Biochemist: The target is Immunity protein 7, or possibly one domain of it. What is the site like?

Structural biologist: It is a sheet surface rich in glycine and alanine, bordered by aromatic and acidic side chains, with a strand edge available for pairing.

Biochemist: The target sequence is: MKITAQAAGGLADEDYQVLEAGFSERPDGSGLAVIFQRDLLAEDPWNGDRRTDDYFSNSYCITLGSGETVYGGLEQITFSGNQGTFNFSDIIASTLGTERQLIVDFQVPGHDLRLFQETLKRIVTWGVPSQVPELYGFR

The starting minibinder, 82 residues long, is: ERLRLVVVPSDPGADPEEAERQIFRIVNFQRRLGGLPLLLSAEASDDVSAVDESEVVEAFAHRRYDPDGRLLGSYVVVIVRE

How do they meet?

Structural biologist: The binder's first helix lays Phe29 over the target's Gly10, Ala21 and Gly22. Its third strand pairs, through Arg63 and Tyr65, with the backbone of target Gly67, Thr69 and Tyr71. Every structure here, and every gain, loss or tie, is computed rather than measured.

Biochemist: What does the binder mutant F24Y+L36I+Y65D+G69E do?

Structural biologist: Predicted affinity falls sharply, and no reliable pose emerges. Binder Tyr65 originally rests on target Glu68, Val70 and Thr95. Removing that ring and adding acids near Glu68 and the target's Ile91 could be costly, but the new contacts are unknown.

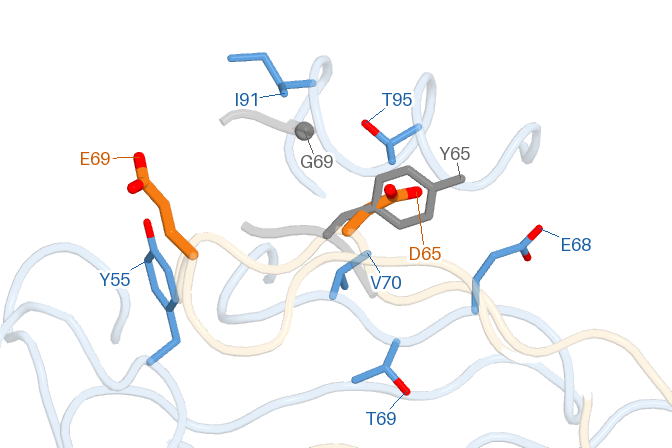
Y65D+G69E, overlaid on the earlier pose near target Glu68, Val70 and Ile91, with old side chains gray, new ones orange and target residues blue. These views use one predicted model apiece and draw its polar contacts as dashes; the text counts only contacts that most of the models share.

Biochemist: And Q22R+R64I?

Structural biologist: It ranks better and becomes the best design so far. Arg22 keeps the glutamine's contacts with target Phe56 and Tyr71 and adds a hydrogen bond to Phe56's backbone. Ile64 trades a hydrogen bond to Tyr71 for packing against it and target Thr69. Either replacement could be responsible.

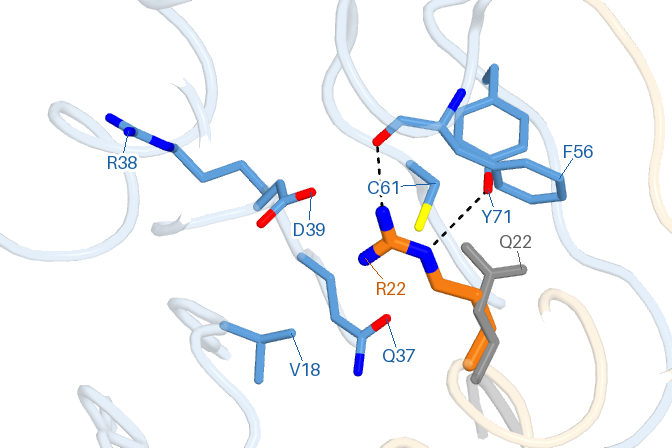
Q22R among target Gln37, Phe56 and Tyr71.

Biochemist: Building on that, what about R21E+I26T+A61E+I64E?

Structural biologist: Predicted affinity is essentially unchanged, so these are not kept. Thr26 adds contact with target Ile35 and a hydrogen bond to Gln37, while Glu64 only grazes target Thr69 and Tyr71. Gains and losses may cancel.

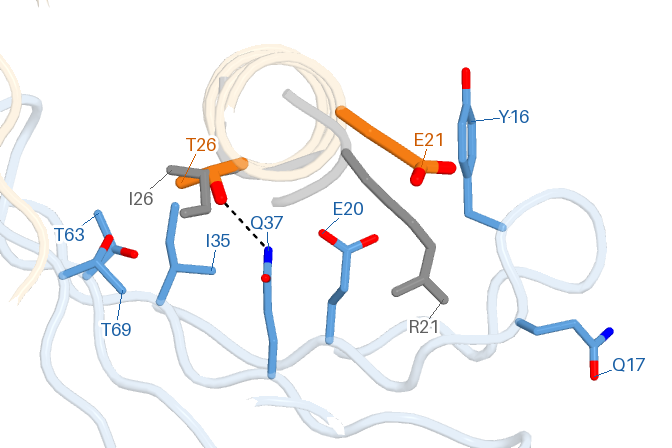
I26T and R21E with target Tyr16, Ile35 and Gln37.

Biochemist: How does I26R+Q30E+D66W fare?

Structural biologist: It comes out far behind in the prediction. Arg26 reaches target Ile35 and Trp66 reaches target Phe56, but Glu30 loses the glutamine's hydrogen bond to the backbone of target Gly29. Placing charges at 26 and 30, against nonpolar Ile35, may cost more than the added packing repays.

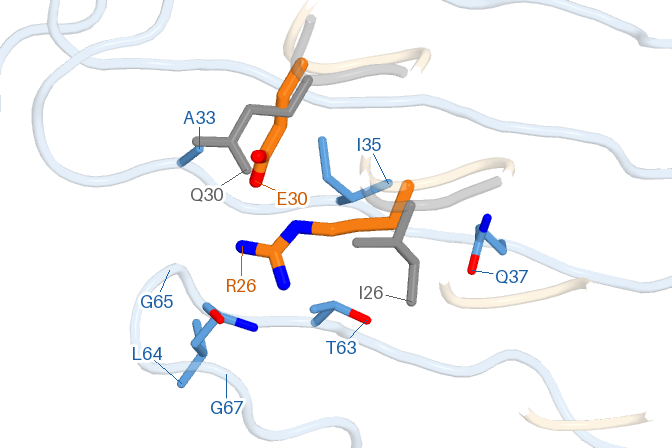
I26R and Q30E near target Ala33, Ile35 and Thr63.

Biochemist: What happens with F24Y+L33E+P67A?

Structural biologist: Predicted affinity is lower. Glu33 makes backbone hydrogen bonds but gives up the leucine's packing on target Ala8 and Phe23. Ala67 likewise bonds through its backbone while losing the proline's packing on target Tyr55 and Tyr71. Nonpolar cover seems the more valuable.

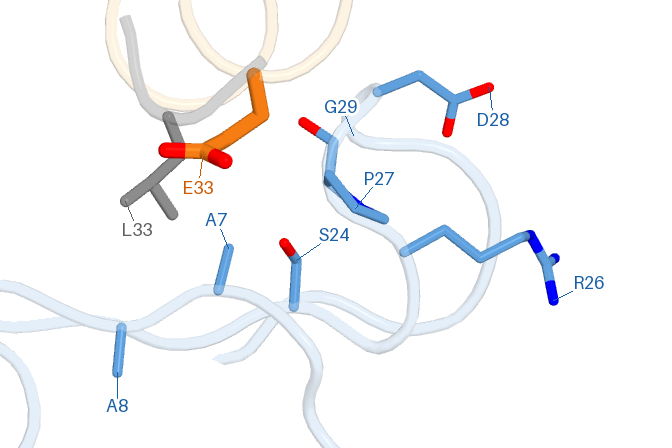
L33E beside target Ala7, Ala8 and Asp28.

Biochemist: And F24W+R32M+H62N+P67H?

Structural biologist: The calculation disfavors it. Trp24 leans on target Tyr16 and Asn62 keeps a hydrogen bond to target Thr69, but Met32 has less contact with target Leu11 than the arginine. Packing on the target's Tyr55 and Tyr71 again disappears with the proline, a plausible cause.

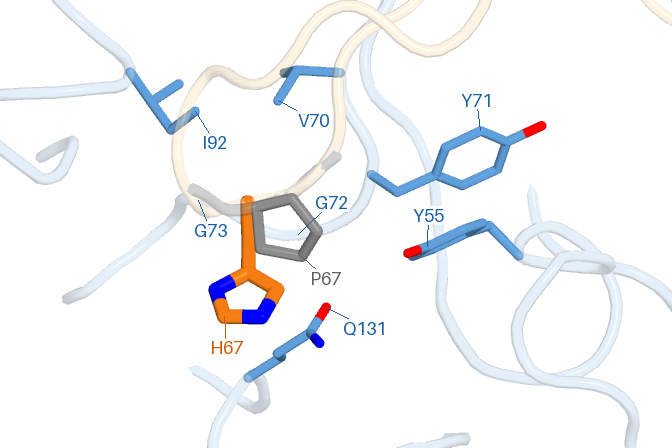
P67H near target Tyr55, Tyr71 and Gln131.

Biochemist: What about R25Y+Q30F+H62S+Y65H?

Structural biologist: This mutant ranks worse. Tyr25 forfeits salt bridges to target Asp13 and Glu20, Phe30 loses the hydrogen bond to target Gly29, and Ser62 loses the one to target Thr69. His65 preserves the strand pairing. The cost cannot be assigned to one replacement.

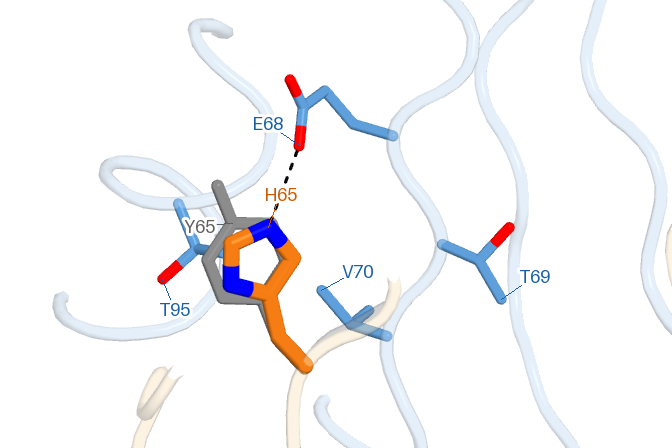
Y65H with target Glu68, Val70 and Thr95.

Biochemist: How about R21E+R25H+I26L?

Structural biologist: Predicted affinity rises, making this the best design so far. Leu26 covers target Ile35 as well as Thr63, a good match for a nonpolar side chain. Glu21 exchanges a hydrogen bond to target Tyr16 for contact with Phe56. His25 stays on target Tyr16 and Val18 without the arginine's salt bridges, so those appear dispensable.

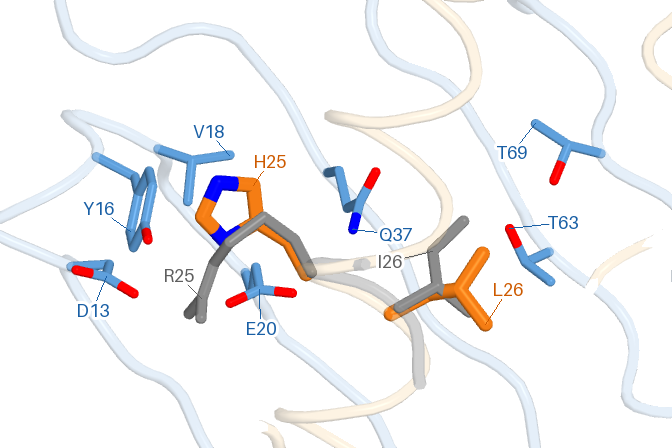
R25H and I26L with target Tyr16, Val18, Glu20 and Thr63.

Biochemist: From there, what does H25A+L39V+H62N do?

Structural biologist: It ties in the prediction and is set aside. Ala25 keeps contact with target Val18 but leaves Tyr16. Asn62 swaps the histidine's packing for a hydrogen bond to target Gly67's backbone, retaining the one to Thr69. Binder position 39 makes no lasting contact with either side chain.

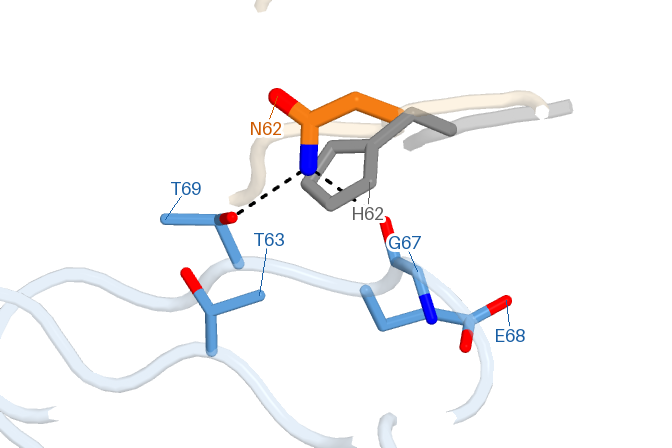
H62N beside target Gly67, Glu68 and Thr69.

Biochemist: And E18T+E21M+F24T?

Structural biologist: Predicted affinity falls. Thr18 lacks the glutamate's hydrogen bond to target Tyr71, Met21 leaves target Phe56, and Thr24 leaves target Tyr16. Losing these peripheral contacts together may add up.

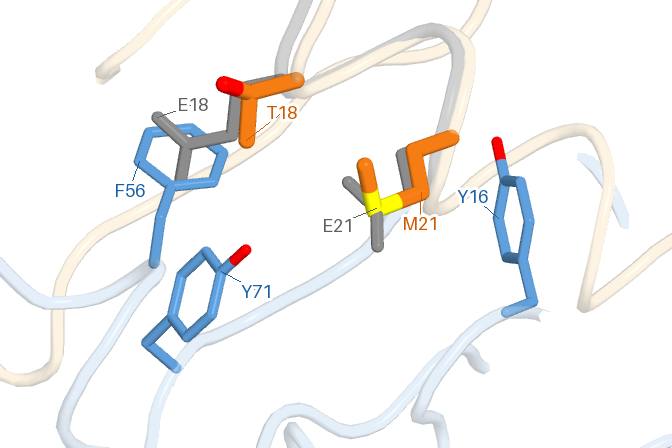
E18T and E21M with target Tyr16, Phe56 and Tyr71.

Biochemist: What about F24A+Q30K?

Structural biologist: It comes out behind in the prediction. Ala24 no longer reaches target Tyr16. Lys30 still lies on target Ala33, but brings a charge there and lacks the glutamine's hydrogen bond to Gly29. This pair alone cannot separate the effects.

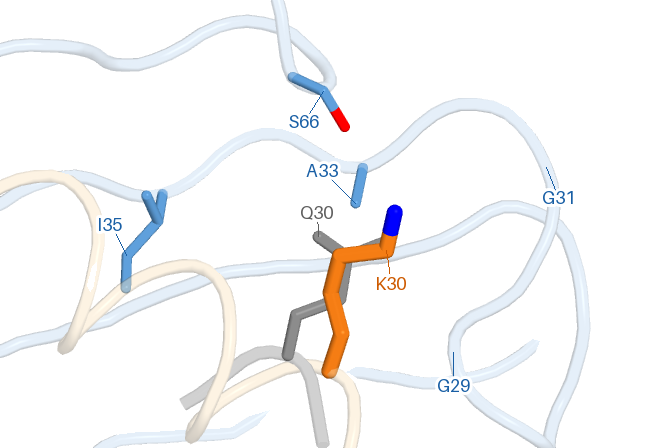
Q30K near target Gly29, Ala33 and Ile35.

Biochemist: How does F29M+I64N+Y65R compare?

Structural biologist: Predicted affinity is much lower. Met29 loses the ring's contacts with target Gly10, Leu11 and Gly22. Glycines leave the sheet's backbone exposed, which probably suits a flat ring better than a flexible chain. Asn64 also leaves target Thr69, and Arg65 gains a salt bridge to target Glu68 but loses Val70.

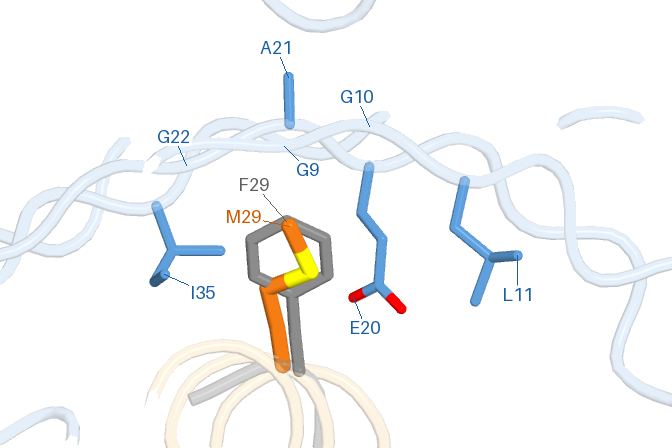
F29M over target Gly10, Leu11, Ala21 and Gly22.

Biochemist: And H25R+Q30T+H62N+I64Q?

Structural biologist: It is disfavored by the calculation. Arg25 packs like the histidine, without recovering its salt bridges. Asn62 keeps the hydrogen bond to target Thr69, and Gln64 makes one to target Tyr71. Thr30 touches target Gly29 without bonding to it, making that lost bond a recurring suspect.

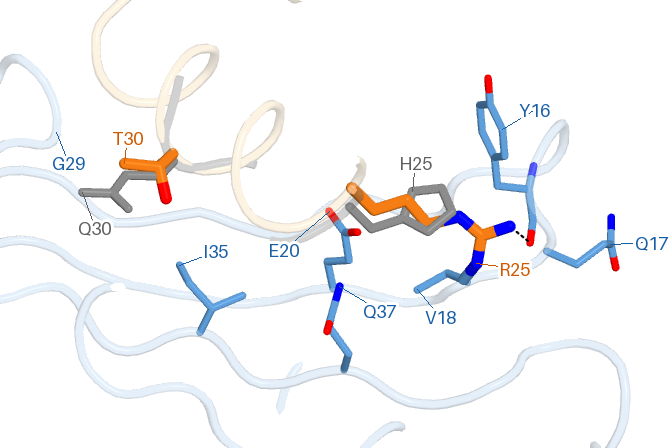
H25R and Q30T with target Tyr16, Val18 and Gly29.

Biochemist: What does A19Q+F24A+H25A+H62N give?

Structural biologist: Predicted affinity is higher, and this is now the best design so far. Both alanines touch target Tyr16, as the rings did, while Gln19 just brushes target Tyr71. Asn62 hydrogen-bonds to target Gly67 and Thr69, and binder Arg22 gains a hydrogen bond and packing with target Gln37. Smaller side chains may let the helix settle differently, though no replacement is isolated. Tolerance of Ala24 here points to Q30K as the earlier problem.

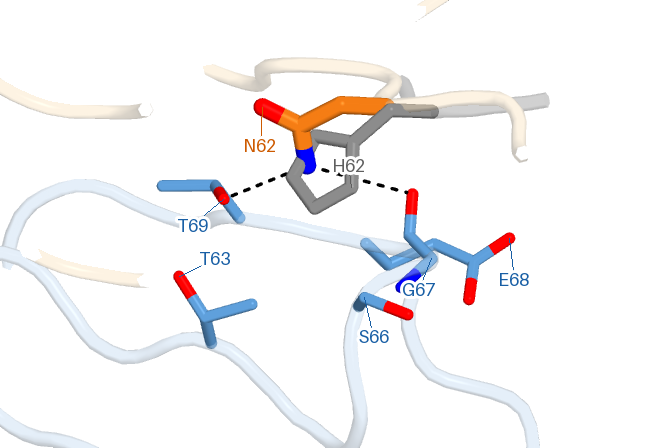
H62N among target Ser66, Gly67 and Thr69.

Biochemist: On that design, what about E21D+L39V?

Structural biologist: Predicted affinity holds level, and neither is carried forward. Asp21 touches target Tyr16 just as the glutamate does. Val39 gains a backbone hydrogen bond to the same tyrosine, with no net benefit.

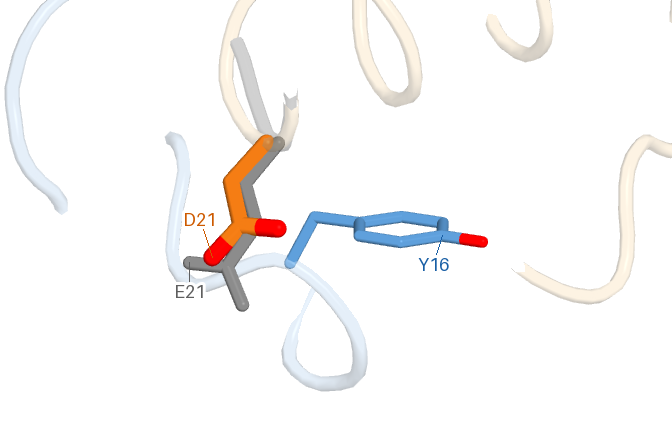
E21D beside target Tyr16.

Biochemist: And S41E+A44L+I64Q?

Structural biologist: It ranks about the same and is not kept. Binder positions 41 and 44 remain at or beyond the interface's edge. Gln64 packs on target Thr69 and Tyr71 like the isoleucine, suggesting that this position need not be strictly nonpolar.

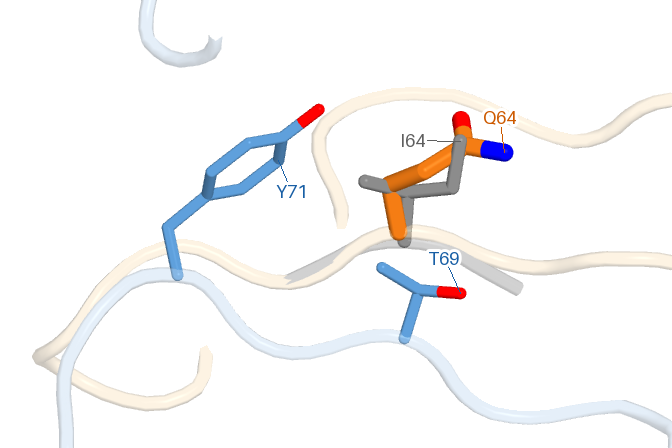
I64Q against target Thr69 and Tyr71.

Biochemist: What happens with R22G+L26G+F29K+L72I?

Structural biologist: Predicted affinity falls steeply. The glycines strip away packing on target Gln37, Phe56, Thr69 and Thr63, and may destabilize the helix. Lys29 loses the ring's cover of target Gly10, Leu11 and Gly22 and puts a charge against Ile35. Ile72 retains the leucine's contacts, so the helix replacements are the likelier cause.

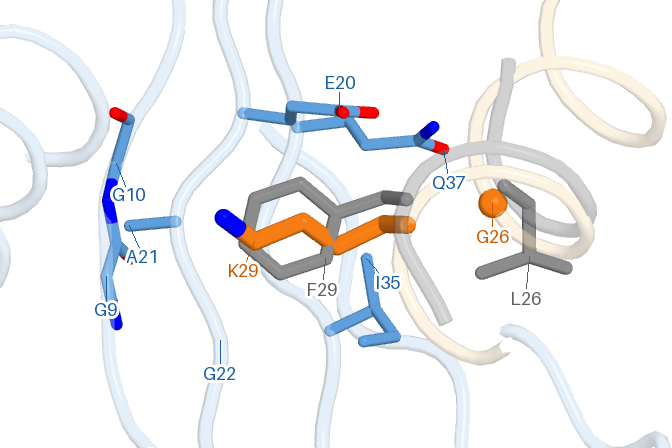
F29K and L26G near target Gly10, Gly22, Ile35 and Gln37.

Biochemist: How about E21D+A61E?

Structural biologist: The calculation shows no real difference, so the best design so far stands. Asp21 again keeps contact with target Tyr16, and Glu61, like the alanine, only skims target Ser66 and Gly67.

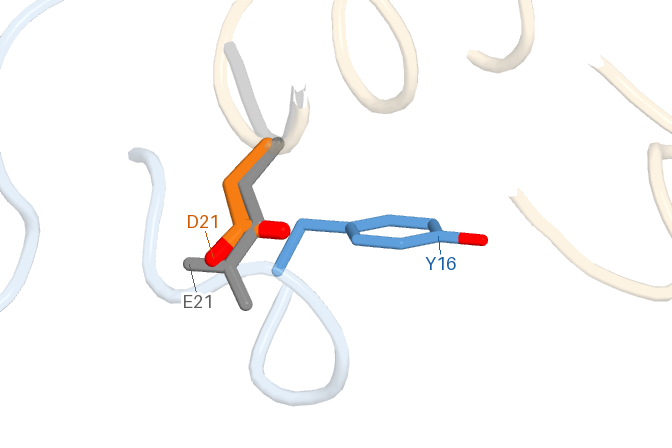
E21D next to target Tyr16.

Biochemist: And A24V+G69A?

Structural biologist: It ranks far worse. Val24 keeps the alanine's contact with target Tyr16, and Ala69 presses on target Ile91 and Thr95, which the glycine only grazes. Binder Arg22 also shifts its contacts. These changes do not readily explain so large a drop. The binder's loop may need glycine's small size or backbone freedom, which would also fit the G69E mutant, but neither replacement is tested alone.

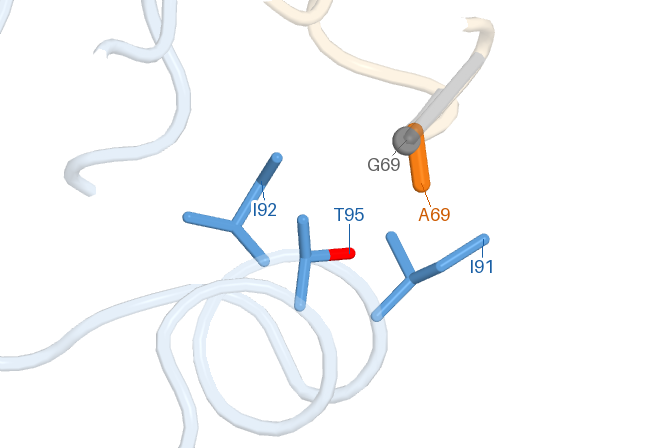
G69A facing target Ile91, Ile92 and Thr95.

Biochemist: Which design is best overall?

Structural biologist: The one that differs from the start by A19Q+R21E+Q22R+F24A+R25A+I26L+H62N+R64I. Its predicted affinity is far higher, and its interface is modelled with confidence.

Its sequence is: ERLRLVVVPSDPGADPEEQEERIAALVNFQRRLGGLPLLLSAEASDDVSAVDESEVVEAFANRIYDPDGRLLGSYVVVIVRE

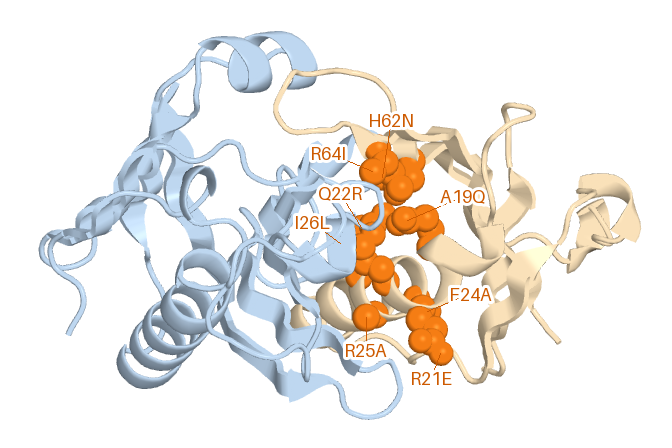
The final complex, with the target pale blue, the binder pale orange and side chains that differ from the start as orange spheres.

Biochemist: So what does this target want from a binder?

Structural biologist: Allowing that the replacements always come in groups, the predictions favor a helix with a flat aromatic ring at 29 over the target's glycine-rich patch, flanked by leucines at 26 and 33. They favor Arg22 reaching target Gln37 and Phe56, and a neutral Gln30 bonding to target Gly29. Alanines suffice at binder 24 and 25, while 21 accepts either acid.

Alongside, they favor a strand paired with target Gly67 to Tyr71, carrying a hydrogen-bonding Asn or His at 62, Ile or Gln at 64 and Tyr at 65. Binder Pro67 and Leu72 then cover the target's Tyr55 and Tyr71. The changes to avoid, by these calculations, are charges at binder 26, 29, 30 or 33, glycines in the helix's contact face, and loss of the binder's Phe29, Tyr65, Pro67 or Gly69.